A site built largely from helices, with aliphatic side chains interspersed among charged ones, poses a double chemical problem: a binder must cover the nonpolar surface while leaving the charges paired or solvated. Here the target is a pterin-binding domain-containing protein from Gynuella sunshinyii, and all edits are made to a helical minibinder of 65 residues.

Target sequence: MMKDTVSDMRKHIWSDSSEVTDALQEKSNQKIEEVKKEMKAELESVLSRVGQTEGKVDHISVDLDSVIQRAIDETRKIDSDTLISDVDVNVLNDVLDVIRQKEAVSVRSVIYSPRLRRTYTKSAILEAIQTNIDAEIVVANGPIRKLETQLIYQPKFDS

Starting binder: NSDENESEEERIKRLKAELKDAVFTLKTLKNLKKLVKDGKLKKVIEKMERKAAREISKLQFELNQ

Backbone model:
């Protein structure tokens, strides 16, 4: 086994939990800070183009830091342990598998699928459907709040 | 291409870790969009959502081959 990744850092949890915990927290904080800076830069770029006001751009930058951090904090609330959660990934894949095996399926068919309901709540399944629509892997002919909405596996980004 | 000997199990774990990161980014952008009232900022956030969505799509395709 080759050892040259962040995965190797995480495996140290068993041998020296105090140092590993600190290292994992630092990497998590670094990742979060990168996301925050990237979001801020994109938003500032657009604001600069729309409005030619230096003072407003600086003021908005301060507001953006606070707002972005609040968004990060809310996302982390859902994952109470860390930024890493297998549940979100597994439900995404399992929902896709249900949708992919048929030509078109209703939202009702997916959220009441016995295969999915054994493991996931309706809320988690609905969120996974919406994420796959947002990712343009699934095409919907209407809002997923309507149970009759049809879902089709039709990825647009795999090439 | 530096680690061509990655096992299937290691590949799946790596792809899942990358997918978790992309999903975290997308969820954060969705929450950010709820907090931002300005329509032009919302459109920028939506563009960033599409970029994260593209990454999710790539990773999901690789995981489900």
């Amino acid at each position: 086994m080759m050892k040259d990744t962040v995965s190797d850092m995480r495996k140290h949890i068993w041998s020296d939990s105090s140092e590993v915990t600190d290292a994992l927290q630092e990497k998590s904080n670094q990742k979060i800070e990168e996301v925050k800076k990237e979001m801020k830069a994109e938003l500032e770029s657009v604001l600069s183009r729309v409005g030619q006001t230096e003072g407003k751009v600086d003021h908005i930058s301060v507001d953006l830091d606070s707002v972005i951090q609040r968004a990060i904090d809310e996302t982390r609330k859902i994952d109470s342990d860390t930024l890493i959660s297998d549940v979100d990934v597994n439900v995404l894949n399992d929902v896709l598998d249900v949708i992919r095996q048929k030509e078109a399926v209703s939202v009702r068919s997916v959220i009441y699928s016995p295969r999915l309901r054994r493991t996931y709540t309706k809320s988690a399944i609905l969120e996974a459907i919406q994420t796959n629509i947002d990712a343009e892997i699934v095409v919907a002919n209407g809002p997923i709040r309507k149970l009759e909405t049809q879902l089709i596996y039709q990825p647009k980004f795999d090439s | 291409n530096s680690d061509e000997n990655e096992s299937e199990e290691e590949r799946i774990k790596r792809l899942k870790a990358e997918l978790k990161d992309a999903v975290f980014t997308l969820k954060t952008l969705k929450n950010l969009k709820k907090l931002v009232k300005d329509g032009k900022l919302k459109k920028v956030i939506e563009k960033m959502e599409r970029k994260a969505a593209r990454e999710i799509s790539k990773l999901q395709f690789e995981l489900n081959q």

All structures and outcomes below are computed, by predicting each complex and evaluating its interface, and none is measured. Each design is made from, and compared with, the best so far, called the incumbent.

Changing phenylalanine 61 to leucine leaves predicted affinity essentially unchanged. Phe61, on the binder's second helix, has no stable partner, and leucine only grazes target Tyr153, so the starting binder remains the incumbent.

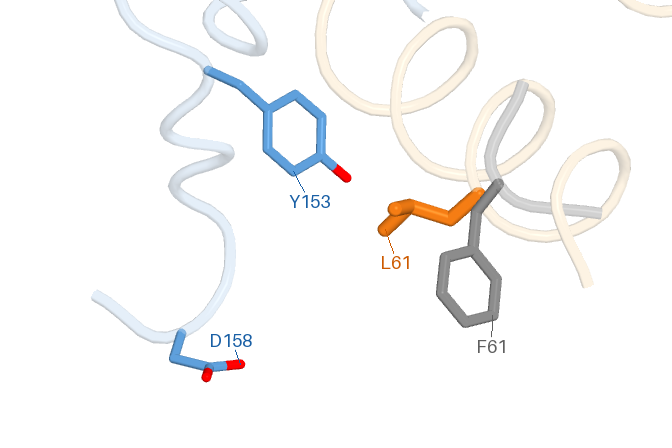
Phenylalanine 61 to leucine near target Tyr153 and Asp158, with the old side chain gray, the new one orange and target residues blue. Here and below, any dashes link polar atoms that lie close in one sampled model; the text goes by what most predictions agree on, which may be fewer bonds.

Serine 57 to phenylalanine is expected to enhance affinity, and this design becomes the incumbent. Serine, on the second helix, lies against target Ile137 and Phe157; the ring keeps both and reaches Pro155, plausibly covering more of this nonpolar patch. Elsewhere, binder Leu26 gains target Ala135, while binder Lys30 loses its salt bridge to Asp134.

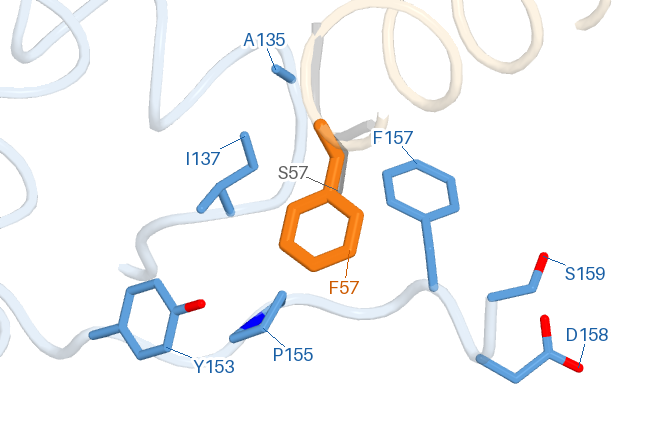
Serine 57 to phenylalanine beside target Ile137, Pro155 and Phe157.

A design combining leucine 19 to tryptophan with valine 44 to arginine underperforms in silico. On the first helix, Trp19 adds target Asp88 to leucine's partners, Val89 and Leu92. On the second, Arg44 forms a salt bridge with target Glu42 but approaches the like charge of Arg49. Binder Lys16 also loses target Val89 and Asn90. Repulsion or added bulk could be responsible, but the edits cannot be judged separately.

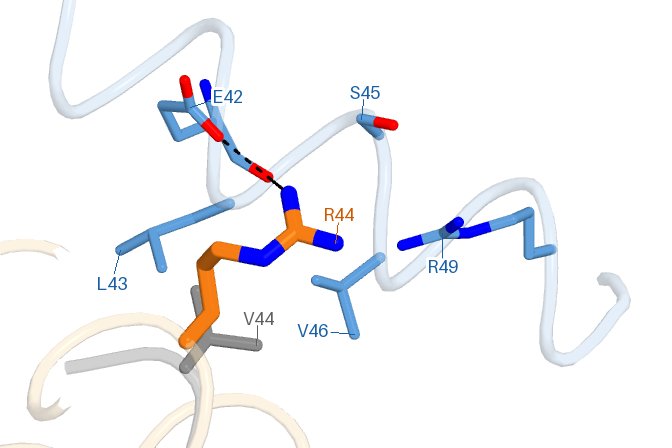
Valine 44 to arginine among target Glu42, Leu43, Val46 and Arg49.

Converting phenylalanine 57 to glycine is expected to reduce affinity. Packing against target Ile137, Pro155 and Phe157 gives way to glancing contact with the patch, supporting the inference that it rewards a large nonpolar side chain. Phe57 stays.

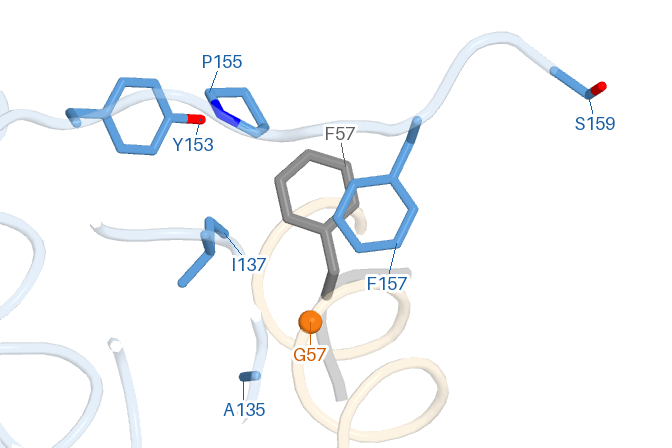
Phenylalanine 57 to glycine opposite target Ala135, Ile137, Pro155 and Phe157.

Leucine 26 to tyrosine, on the first helix, underperforms the incumbent in silico. Leucine rests on target Asp134 and Ala135, whereas tyrosine trades Ala135 for Thr131 and hydrogen-bonds to Asp134. Binder Val23 and Lys30 both lose packing, suggesting that the new bond does not repay the disturbance to its neighbours.

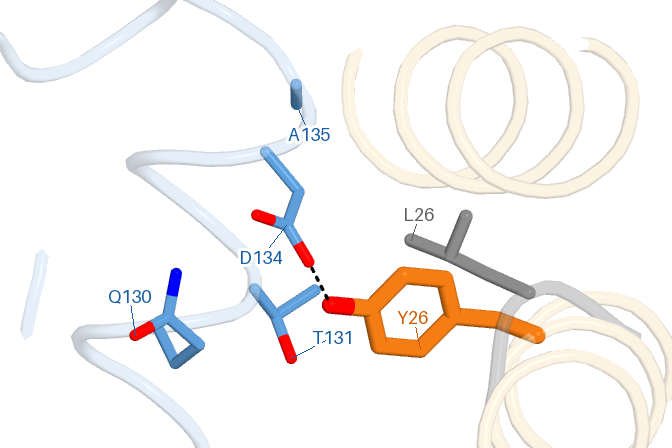
Leucine 26 to tyrosine near target Thr131, Asp134 and Ala135.

Together, phenylalanine 24 to histidine and isoleucine 45 to serine are expected to reduce affinity greatly. In the incumbent, first-helix Phe24 lies against target Ile32, Thr75 and Arg76, while second-helix Ile45 skims Leu43. The variant cannot be placed reliably, so its contacts are unknown. Lost hydrophobic surface is a plausible cause, although neither edit is isolated.

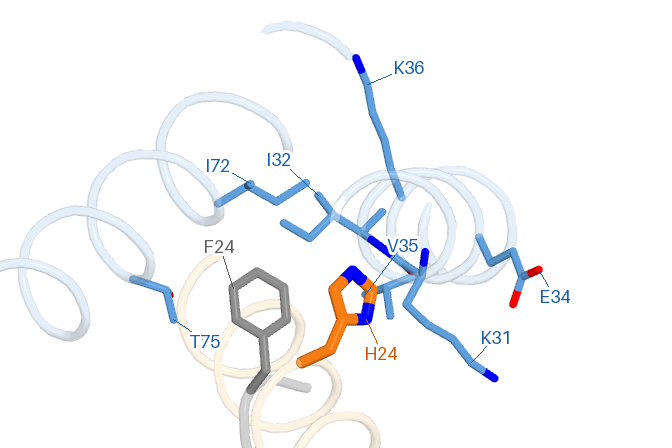
Phenylalanine 24 to histidine, with the variant laid onto the earlier design's pose, near target Ile32, Ile72 and Thr75.

Pairing asparagine 31 to arginine with alanine 53 to glycine outperforms the incumbent in silico, and both edits are carried forward. On the first helix, Arg31 keeps target Ala71 and Glu74, exchanges a hydrogen bond to Thr75 for packing, and extends to Ile78. On the second, Gly53 only brushes target Ala135 and Ile137, where alanine sat against Ala135. Longer reach, extra room or both may contribute.

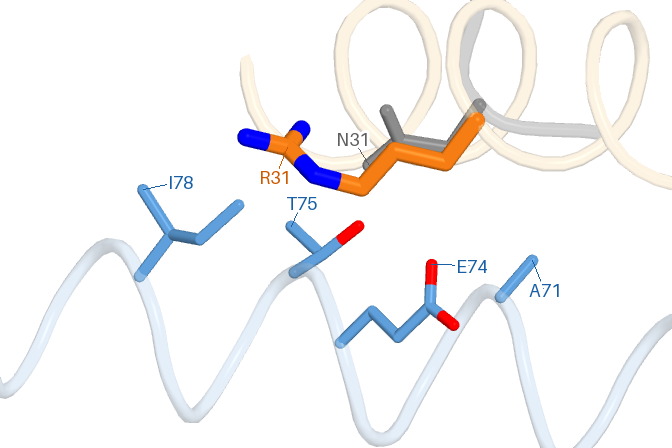
Asparagine 31 to arginine along target Ala71, Glu74, Thr75 and Ile78.

Isoleucine 45 to valine makes no appreciable difference in silico and is not retained. Both side chains make only marginal contact with target Leu43, so the missing carbon probably matters little.

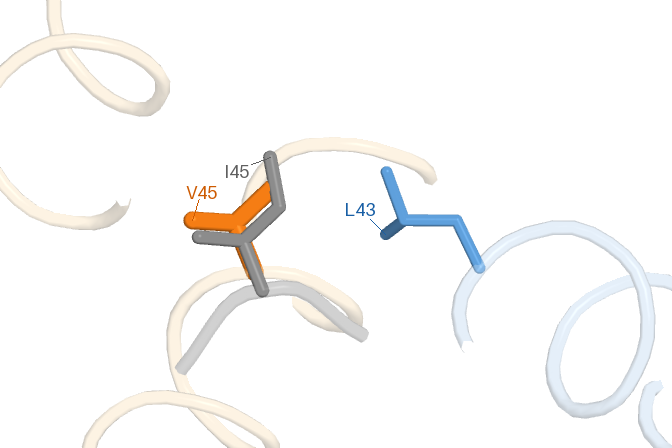
Isoleucine 45 to valine beside target Leu43.

With arginine 31 to lysine, predicted affinity holds level, and Arg31 stays. Lysine keeps target Ala71 and Glu74 but gives up Thr75 and Ile78, which cautions against attributing the earlier gain to those contacts.

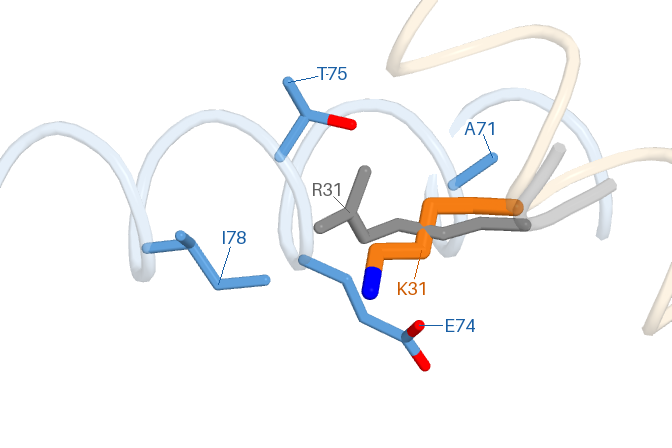
Arginine 31 to lysine near target Ala71, Glu74, Thr75 and Ile78.

Leucine 29 to asparagine, on the first helix, roughly matches the incumbent in silico without replacing it. Contact with target Met39 becomes marginal and binder Lys27 loses packing against Glu127, but binder Lys20 gains target Ile84 and Ser85, perhaps in compensation.

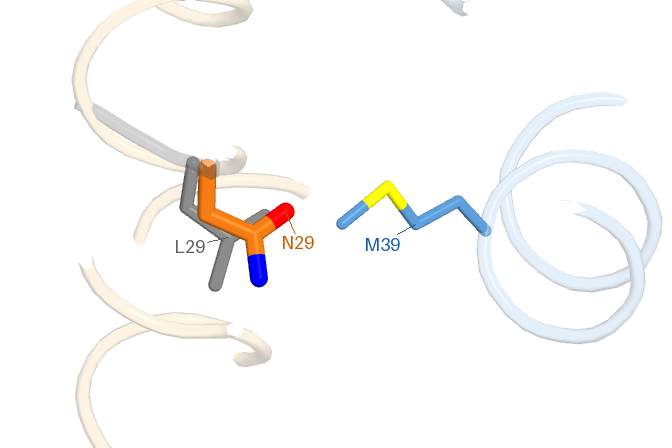
Leucine 29 to asparagine next to target Met39.

Changing lysine 16 to arginine is expected to leave affinity much as it is, so lysine remains. From the first helix, either cation lies against target Val89 and hydrogen-bonds to Asn90.

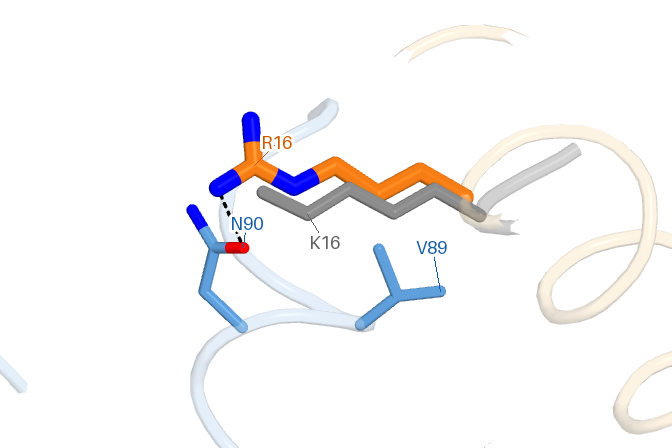
Lysine 16 to arginine beside target Val89 and Asn90.

Arginine 54 to histidine is neutral in silico and is set aside. Arginine, on the second helix, has no persistent partner, whereas histidine meets target Phe157. The contacts do not explain why this brings no benefit.

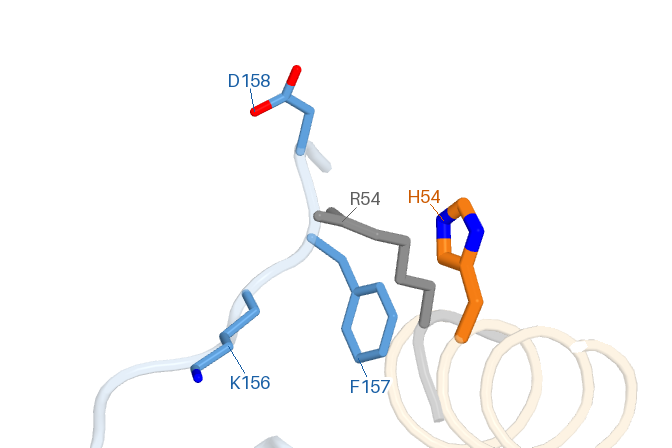
Arginine 54 to histidine near target Lys156, Phe157 and Asp158.

No clear change in predicted affinity follows from lysine 30 to arginine, and the incumbent stands. This first-helix position keeps its packing against target Asp134 and adds a salt bridge, while binder Arg31 loses target Ile78. The cost of desolvating the charges may offset their attraction.

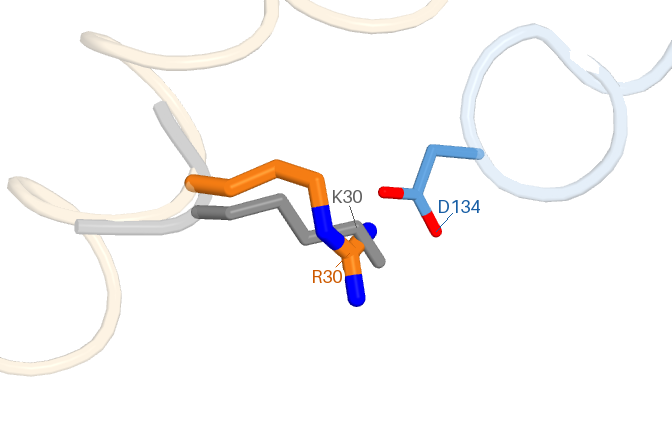
Lysine 30 to arginine facing target Asp134.

Leucine 26 to phenylalanine underperforms by a wide margin in silico. The ring retains target Asp134 and Ala135, but binder Val23, Lys27 and Ile56 lose their packing against Thr131, Glu127 and Ala135, respectively. As with tyrosine, aromatic bulk here appears to unsettle the surrounding interface.

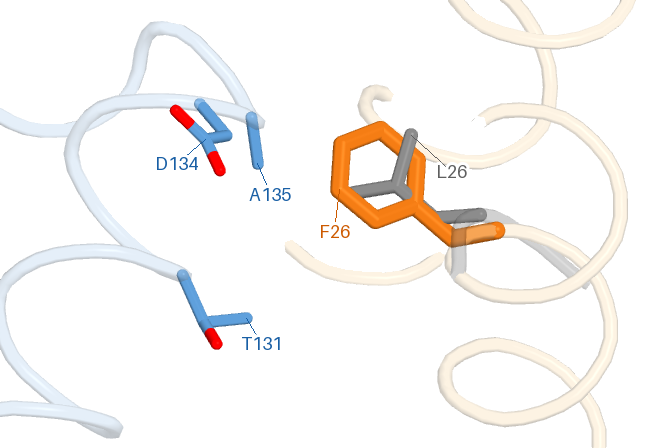
Leucine 26 to phenylalanine beside target Thr131, Asp134 and Ala135.

Glutamine 60 to isoleucine performs on a par with the incumbent in silico and is not adopted. Glutamine, on the second helix, touches target Leu92 and hydrogen-bonds to Asn132. Isoleucine meets target Leu96 instead, and binder Asn64 gains a hydrogen bond to Asn93, apparently an even exchange.

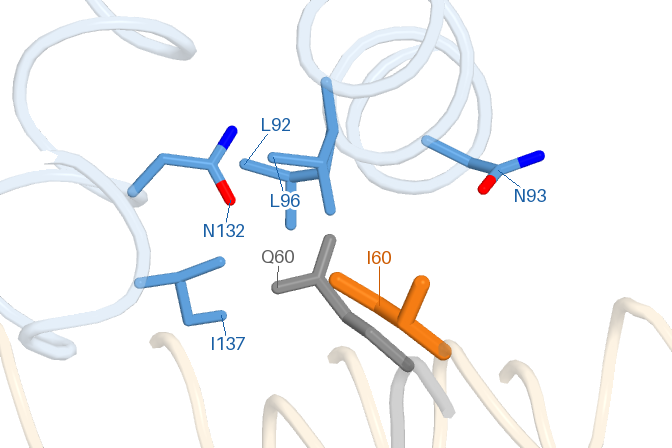
Glutamine 60 to isoleucine among target Leu92, Asn93, Leu96 and Asn132.

Leucine 35 to lysine is expected to enhance affinity, giving a new incumbent. Leucine, on the first helix, lies against target Val67, Arg70 and Ala71; lysine finds no lasting partner, and the pose shifts. Binder Lys20 gains target Ile84 and Ser85, and binder Asp21 gains Arg76. Meanwhile binder Phe24 leaves target Ile32, and binder Lys27 loses Thr75 and a salt bridge to Asp79. The benefit therefore seems indirect: a charge replacing a nonpolar contact may favor a different seating of the binder.

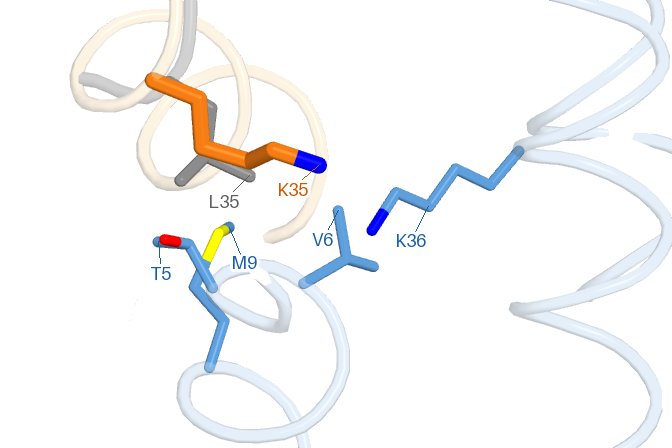
Leucine 35 to lysine, with the old binder laid onto the new pose and target Thr5, Val6, Met9 and Lys36 drawn.

This design is the best overall, far outperforming the starting binder in silico, and its interface is predicted with confidence. It carries asparagine 31 to arginine, leucine 35 to lysine, alanine 53 to glycine and serine 57 to phenylalanine.

Final binder: NSDENESEEERIKRLKAELKDAVFTLKTLKRLKKKVKDGKLKKVIEKMERKAGREIFKLQFELNQ

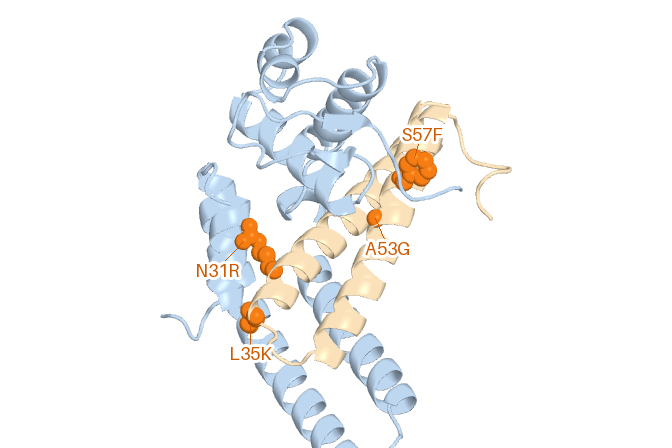
The whole final complex, with the target pale blue, the binder pale orange and side chains that differ from the start as orange spheres.

The predictions favor a binder with nonpolar anchors on both helices. A large ring at position 57 covers target Ile137, Pro155 and Phe157, while binder Phe24 lies among Ile72, Thr75, Arg76, Leu83 and Ile84. Leucine suits position 26, against target Asp134 and Ala135, and binder Val44 and Met48 extend the packing to the target helix spanning Leu64 to Gln69. Complementary charges border these anchors, although none is tested directly: binder Lys20 pairs with target Asp81 and Asp86, Asp21 with target Arg76, and Lys27 with target Glu127.

The predictions also prefer lysine to leucine at binder position 35, and favor Arg31 and Gly53 as a pair. In the earlier pose, they are indifferent to the single edits tried at positions 16, 29, 30, 45, 54, 60 and 61, even where a contact is added. They disfavor aromatic residues at 26, glycine at 57, Trp19 combined with Arg44, and the joint replacement of Phe24 and Ile45 by polar residues.